User: The target is the sulfur carrier protein ThiS.

Target sequence: MQLTVNGEKKESQAKTIQALLDELGIESKVMAAAVNMNVIKKEQWENYKLEQNDKVEFLQFVGGGA

Starting nanobody: QVQLVESGGGLVQAGGSLRLSCAASGFTFSIIIMGWYRQAPGKQRELVAAINSDGDTIYADFVKGRFTISRGNAKNTVYLQMNSLSVEDTAVYYCATIVQDLRLRRFLEYWGQGTQVTVSS

Where is the site?

Reply: It spans strand residues including Met31 and Leu59, the stretch around Met37 to Lys42, and the tail containing Phe61. Numbering is sequential along each chain, with no antibody scheme. All structures and binding effects here are computed, and none has been tested experimentally.

User: The first variant combines I33T, T57I and I98R. Binder Ile33 contacts target Met31, Leu59 and Phe61, Thr57 grazes Met31, and Ile98 meets Phe61. Which is predicted to bind more strongly, variant or start?

Reply: The start, which remains the current lead. The variant has no reliable placement. Polarity and charge probably suit this hydrophobic patch poorly, though no single mutation can be blamed.

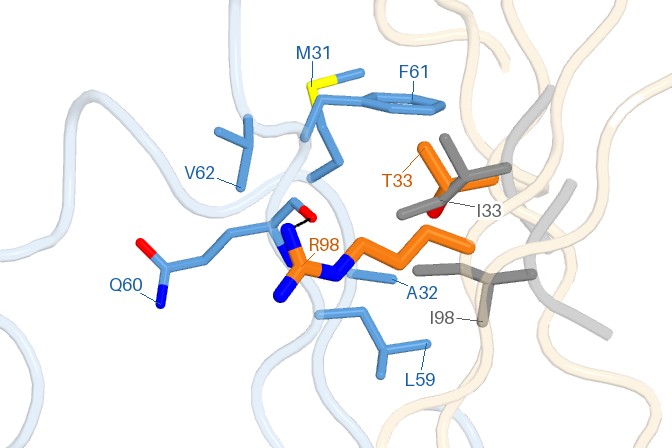
I33T and I98R near target Met31, Leu59 and Phe61, with old side chains gray, new ones orange and target residues blue. Here and below, any dashes link polar atoms that lie close in one sampled model; some don't hold up in repeat predictions, and the text doesn't count them.

User: What does T57I alone, at the edge of target Met31, do to the strength of the complex?

Reply: Nothing notable is predicted, so it is not kept. Isoleucine also just grazes Met31. This suggests the previous setback comes from one or both of the other mutations.

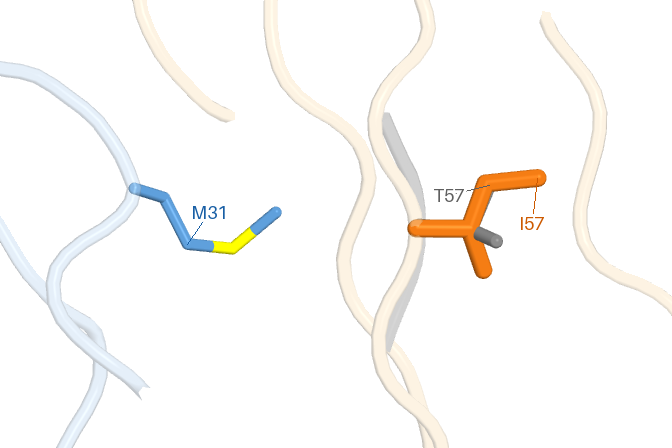
T57I beside target Met31.

User: In CDR2, Asn52 rests against target Met31 and hydrogen-bonds to its backbone. N52T would impair recognition. True?

Reply: Not true; predicted recognition improves, making this the current lead. Thr52 only brushes Met31, but contacts shift elsewhere. Binder Ile32 trades target Leu59 for Val39, binder Ile98 and Glu109 gain target Gln60 and Phe61 respectively, and binder Tyr37 loses target Val62. That resettling may outweigh the lost hydrogen bonding.

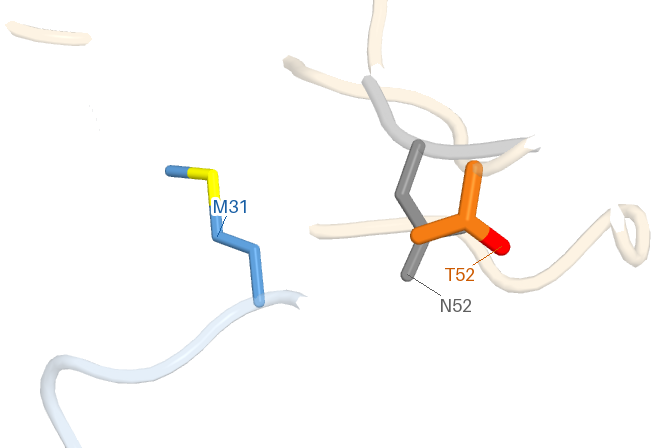
N52T beside target Met31.

User: Any binding benefit from I33W, I98K and F107W? Both isoleucines contact target Leu59 and Phe61, while Phe107 in CDR3 covers target Ala34, Met37, Glu57 and Leu59.

Reply: None. The combination is a large predicted liability, with no dependable binding arrangement. The tryptophans may crowd the interface and lysine may bury a charge, but their effects cannot be separated.

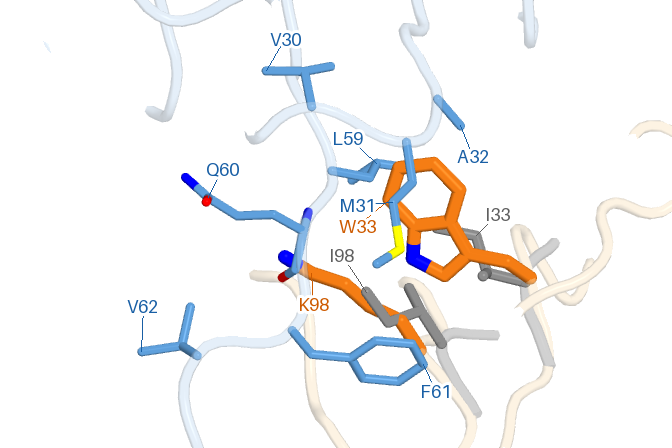
I33W and I98K overlaid on the earlier design's pose, near target Met31, Leu59 and Phe61.

User: Take D54L, I58L and F107S. Binder Asp54 touches target Lys41, Ile58 touches target Met31, and Phe107 covers the patch just described. How does this rank against the current lead?

Reply: The current lead is predicted to bind more strongly. Leu54 reaches target Val39, Ile40 and Lys41, and Leu58 keeps Met31, but Ser107 hardly reaches Glu57 and Leu59. The binder shifts, and its Gln100 loses a hydrogen bond to the target's Met37 backbone. Losing the aromatic ring is a plausible contributor.

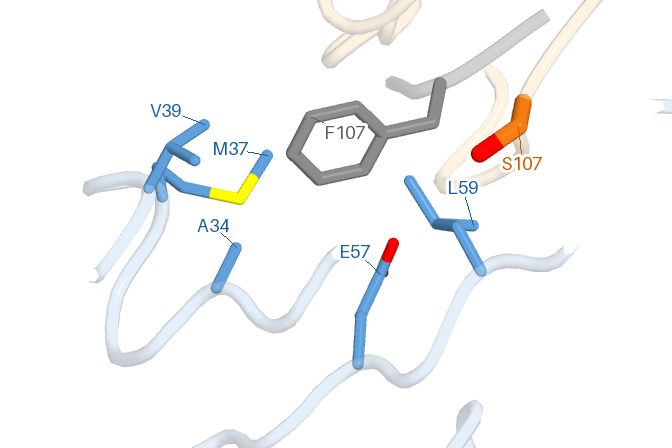
F107S facing target Ala34, Met37, Val39, Glu57 and Leu59.

User: What do S53F, D56Y and A96V do to the complex? Binder Ser53 has no consistent partner, Asp56 skims target Lys42, and Ala96 meets target Phe61.

Reply: They strengthen it in the prediction, and all three join the current lead. Phe53 lies against target Val39 and Lys41, Tyr56 contacts and hydrogen-bonds to Lys42, and Val96 keeps Phe61. Binder Asp54 also gains a hydrogen bond to the Lys42 backbone. Aromatic rings can cover the nonpolar stems of lysines, which may help here, though credit belongs to the set.

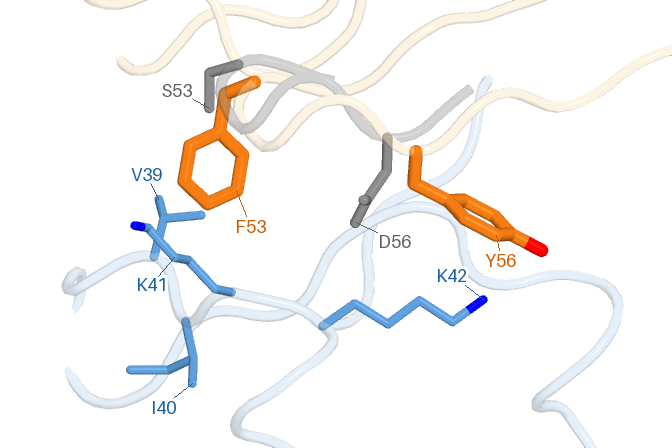
S53F and D56Y near target Val39, Lys41 and Lys42.

User: Glu109 in CDR3 contacts target Phe61 and hydrogen-bonds to the backbone of Val62 and Gly63. Is it true that E109Q would impair recognition?

Reply: No, recognition is expected to improve, and E109Q is carried forward. Gln109 keeps Phe61 and the Val62 bond, loses the Gly63 bond and settles against Val62. Binder Arg45 gains target Gly64, while binder Trp111 loses Gly63. A neutral amide probably costs less to bury beside this nonpolar tail than a carboxylate.

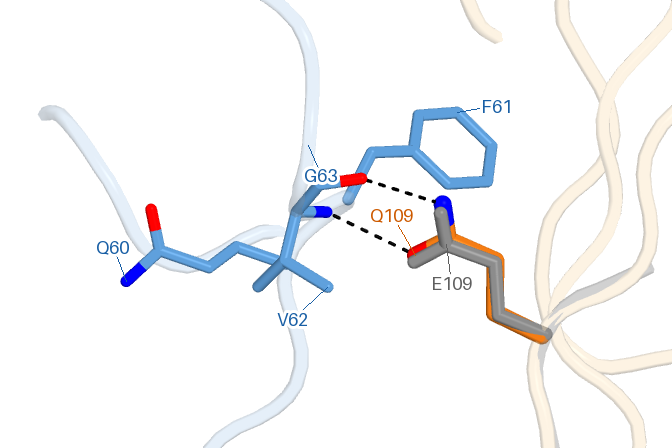
E109Q beside target Phe61, Val62 and Gly63.

User: Ile33 in CDR1 now contacts target Met31, Ala32, Leu59 and Phe61. Any benefit from I33V?

Reply: None; it is a predicted liability. Valine keeps Met31 and Phe61 but loses Ala32 and Leu59. One carbon shorter, it apparently underfills the space despite being similarly hydrophobic.

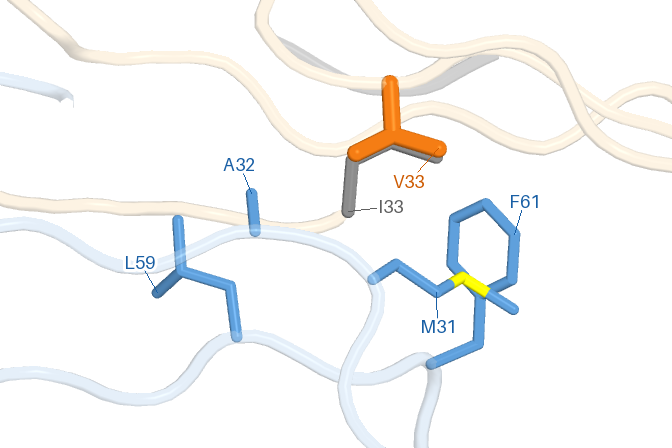
I33V among target Met31, Ala32, Leu59 and Phe61.

User: Binder Phe107 spans target Ala34, Met37, Val39, Glu57 and Leu59. Which ranks higher, F107D or the current lead?

Reply: The current lead is predicted to bind far more strongly, and the variant cannot be placed with confidence. Aspartate removes a broad nonpolar surface and may also repel target Glu57.

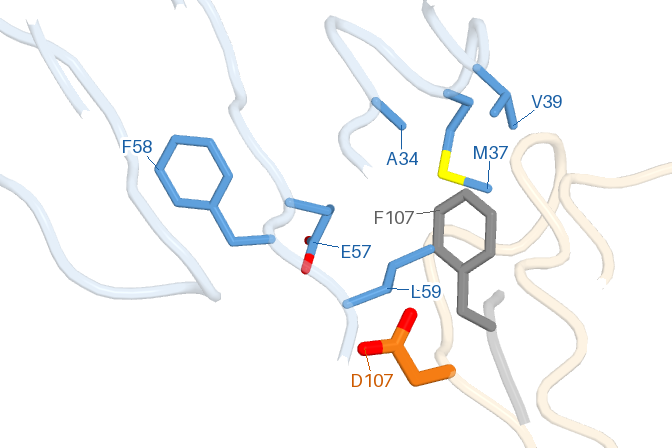
F107D overlaid on the earlier design's pose, near target Met37, Glu57 and Leu59.

User: What does F107I, on that same patch, do to the strength of the complex?

Reply: It weakens the modeled complex. Ile107 retains target Met37, Glu57 and Leu59 but misses Ala34 and Val39. Hydrophobicity alone seems insufficient without the ring's breadth.

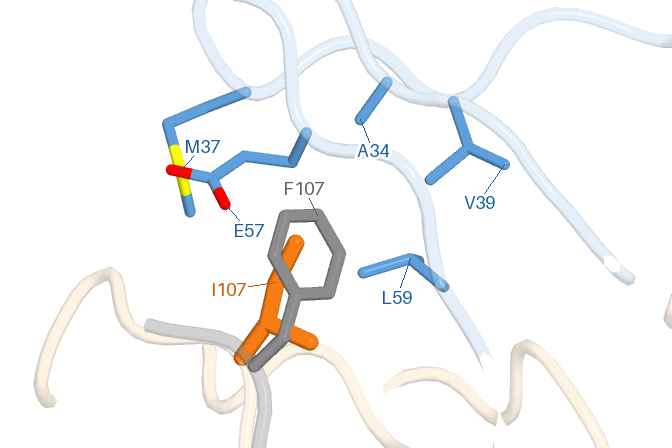
F107I facing target Ala34, Met37, Val39, Glu57 and Leu59.

User: Val96, at the base of CDR3, touches target Phe61. V96F would impair recognition. True?

Reply: True, predicted recognition suffers greatly. Phe96 meets target Met31 instead, binder Ile33 loses target Leu59 and Phe61, and binder Ala50 loses Met31. The ring is probably too large, disrupting how its neighbors fit around Phe61.

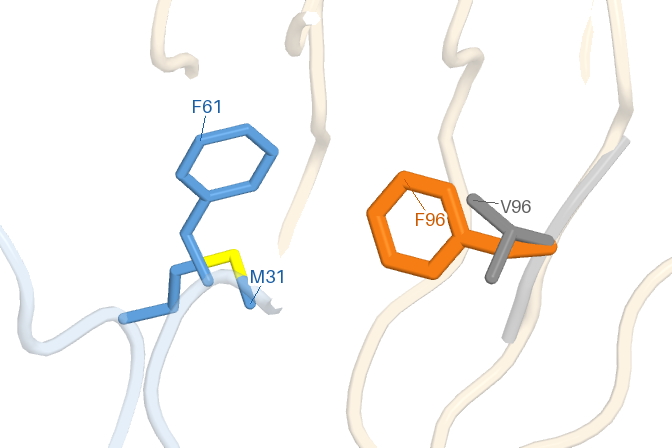
V96F near target Met31 and Phe61.

User: Any benefit from I58M, R106M and Q109F? Binder Ile58 contacts target Met31, Arg106 grazes target Met37, and Gln109 meets target Phe61 and Val62, hydrogen-bonding to the latter.

Reply: None; predicted binding is much weaker. The methionines keep their predecessors' contacts, but Phe109 retains only Phe61. Binder Arg45 and Ile98 lose target Gly64 and Gln60 respectively, although binder Tyr37 gains a bond to the Val62 backbone. Losing the amide may loosen the hold on the tail, but this variant does not isolate that effect.

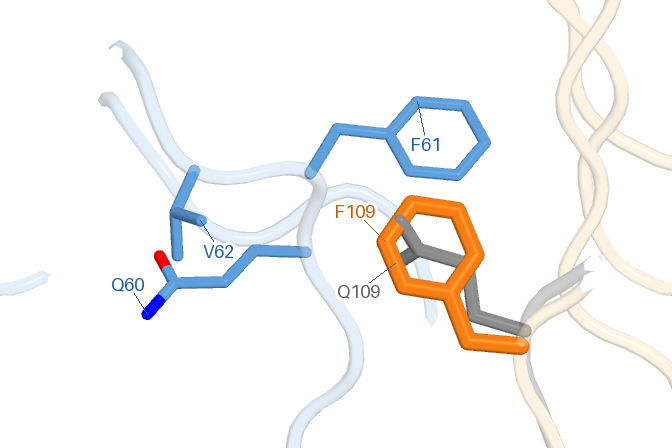
Q109F beside target Gln60, Phe61 and Val62.

User: Binder Asp54 contacts target Lys41 and hydrogen-bonds to the Lys42 backbone. How does D54E rank against the current lead?

Reply: The current lead is expected to bind more strongly. Glu54 keeps both interactions, so the contacts do not explain the difference. The longer, more flexible side chain might cost more to hold in place.

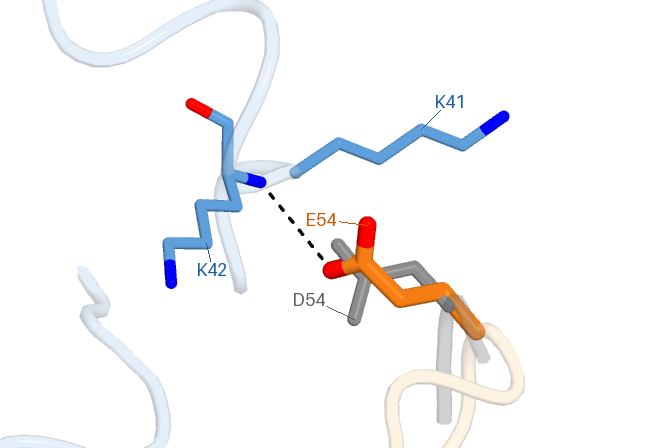
D54E beside target Lys41 and Lys42.

User: Binder Phe53 lies against target Val39 and Lys41. What does F53N do to the complex?

Reply: It is predicted to weaken it. Asn53 only brushes Val39 and loses Lys41. This single mutation suggests the ring makes a contribution of its own, likely by covering nonpolar surface.

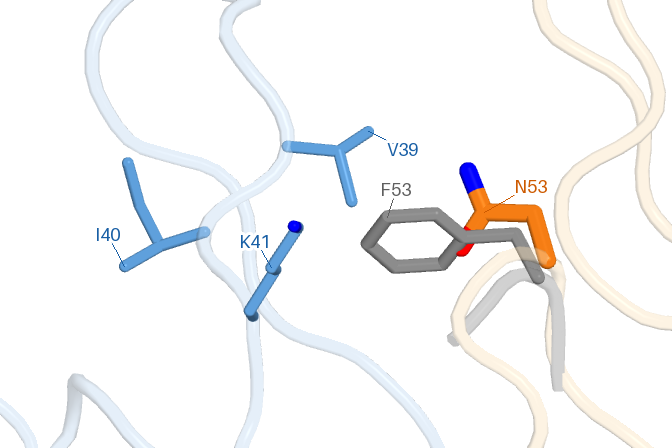
F53N near target Val39, Ile40 and Lys41.

User: Consider F53I, D54E and V96A. Binder Phe53 and Asp54 together engage target Val39, Lys41 and Lys42, while Val96 touches target Phe61. Would recognition be impaired?

Reply: Yes, severely, according to the prediction. Ile53 finds no lasting contact, Glu54 keeps Lys41 but loses the Lys42 bond, and Ala96 still touches Phe61. The drop exceeds that of D54E alone, suggesting an added cost from F53I, V96A or both.

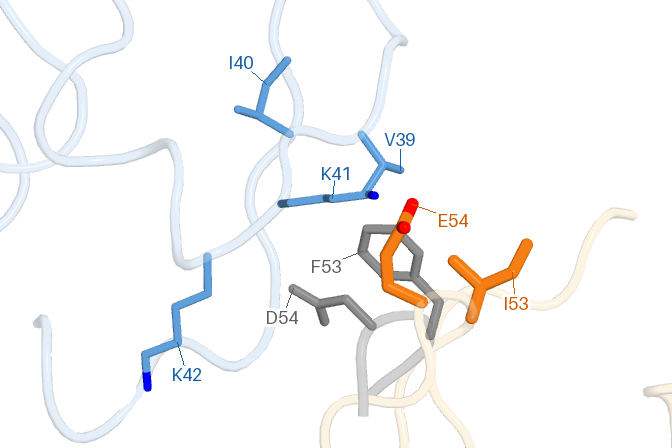
F53I and D54E near target Val39, Lys41 and Lys42.

User: Binder Arg106 makes only glancing contact with target Met37. Any benefit from R106F?

Reply: None; it is a computed liability. Phe106 is just as peripheral, while binder Arg105 gains contact with Met37 and binder Gln100 loses its packing there. The contacts offer no clear explanation.

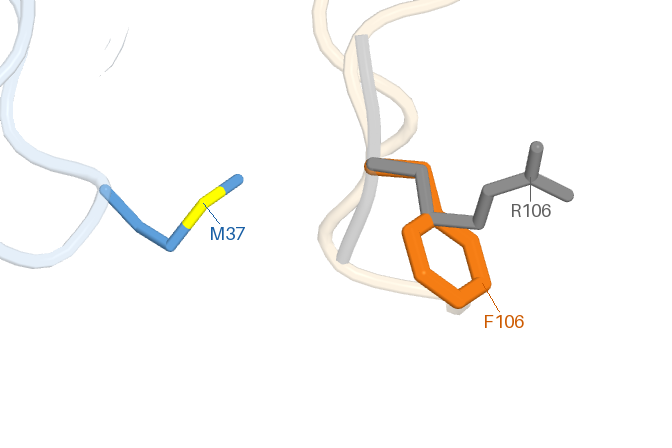
R106F beside target Met37.

User: Which design is best overall?

Reply: The one carrying N52T, S53F, D56Y, A96V and E109Q. It is predicted to bind far better than the start, with a confidently modeled interface.

Final sequence: QVQLVESGGGLVQAGGSLRLSCAASGFTFSIIIMGWYRQAPGKQRELVAAITFDGYTIYADFVKGRFTISRGNAKNTVYLQMNSLSVEDTAVYYCVTIVQDLRLRRFLQYWGQGTQVTVSS

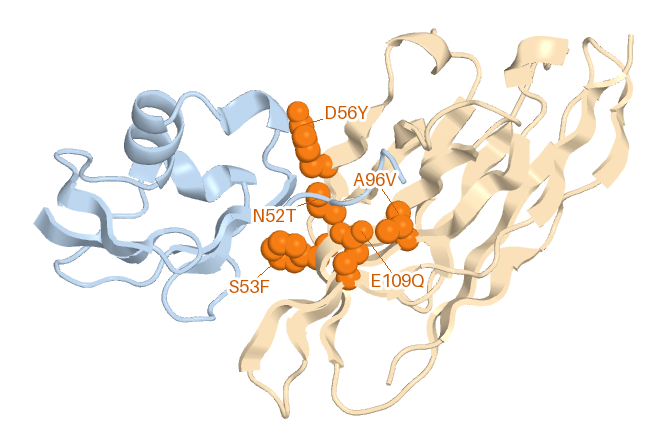
The final complex, with the target pale blue, the binder pale orange and side chains that differ from the start as orange spheres.

User: What does this target want from a binder?

Reply: The predictions favor a closely fitted hydrophobic surface around target Met31, Leu59 and Phe61. Binder Ile33 and Ile98 supply much of it, helped by framework Tyr37 and Leu47 and a compact residue such as valine at 96. They also favor phenylalanine at binder 107, spanning the target's Met37 and Leu59 patch, and at 53, over target Val39 and Lys41.

Around that core, the favored design places hydrogen bonds from binder Asp54 and Tyr56 to target Lys42, from Gln100 to the target's Met37 backbone, and from neutral Gln109 to its Val62 backbone. At binder 52, threonine is preferred to asparagine despite giving up a bond.

The predictions argue against shrinking binder Ile33, replacing the rings at 53 or 107 with smaller side chains, lengthening Asp54, or putting phenylalanine at 106. Among single mutations, negative charge at 107 and a bulky ring at 96 are the ones most to avoid.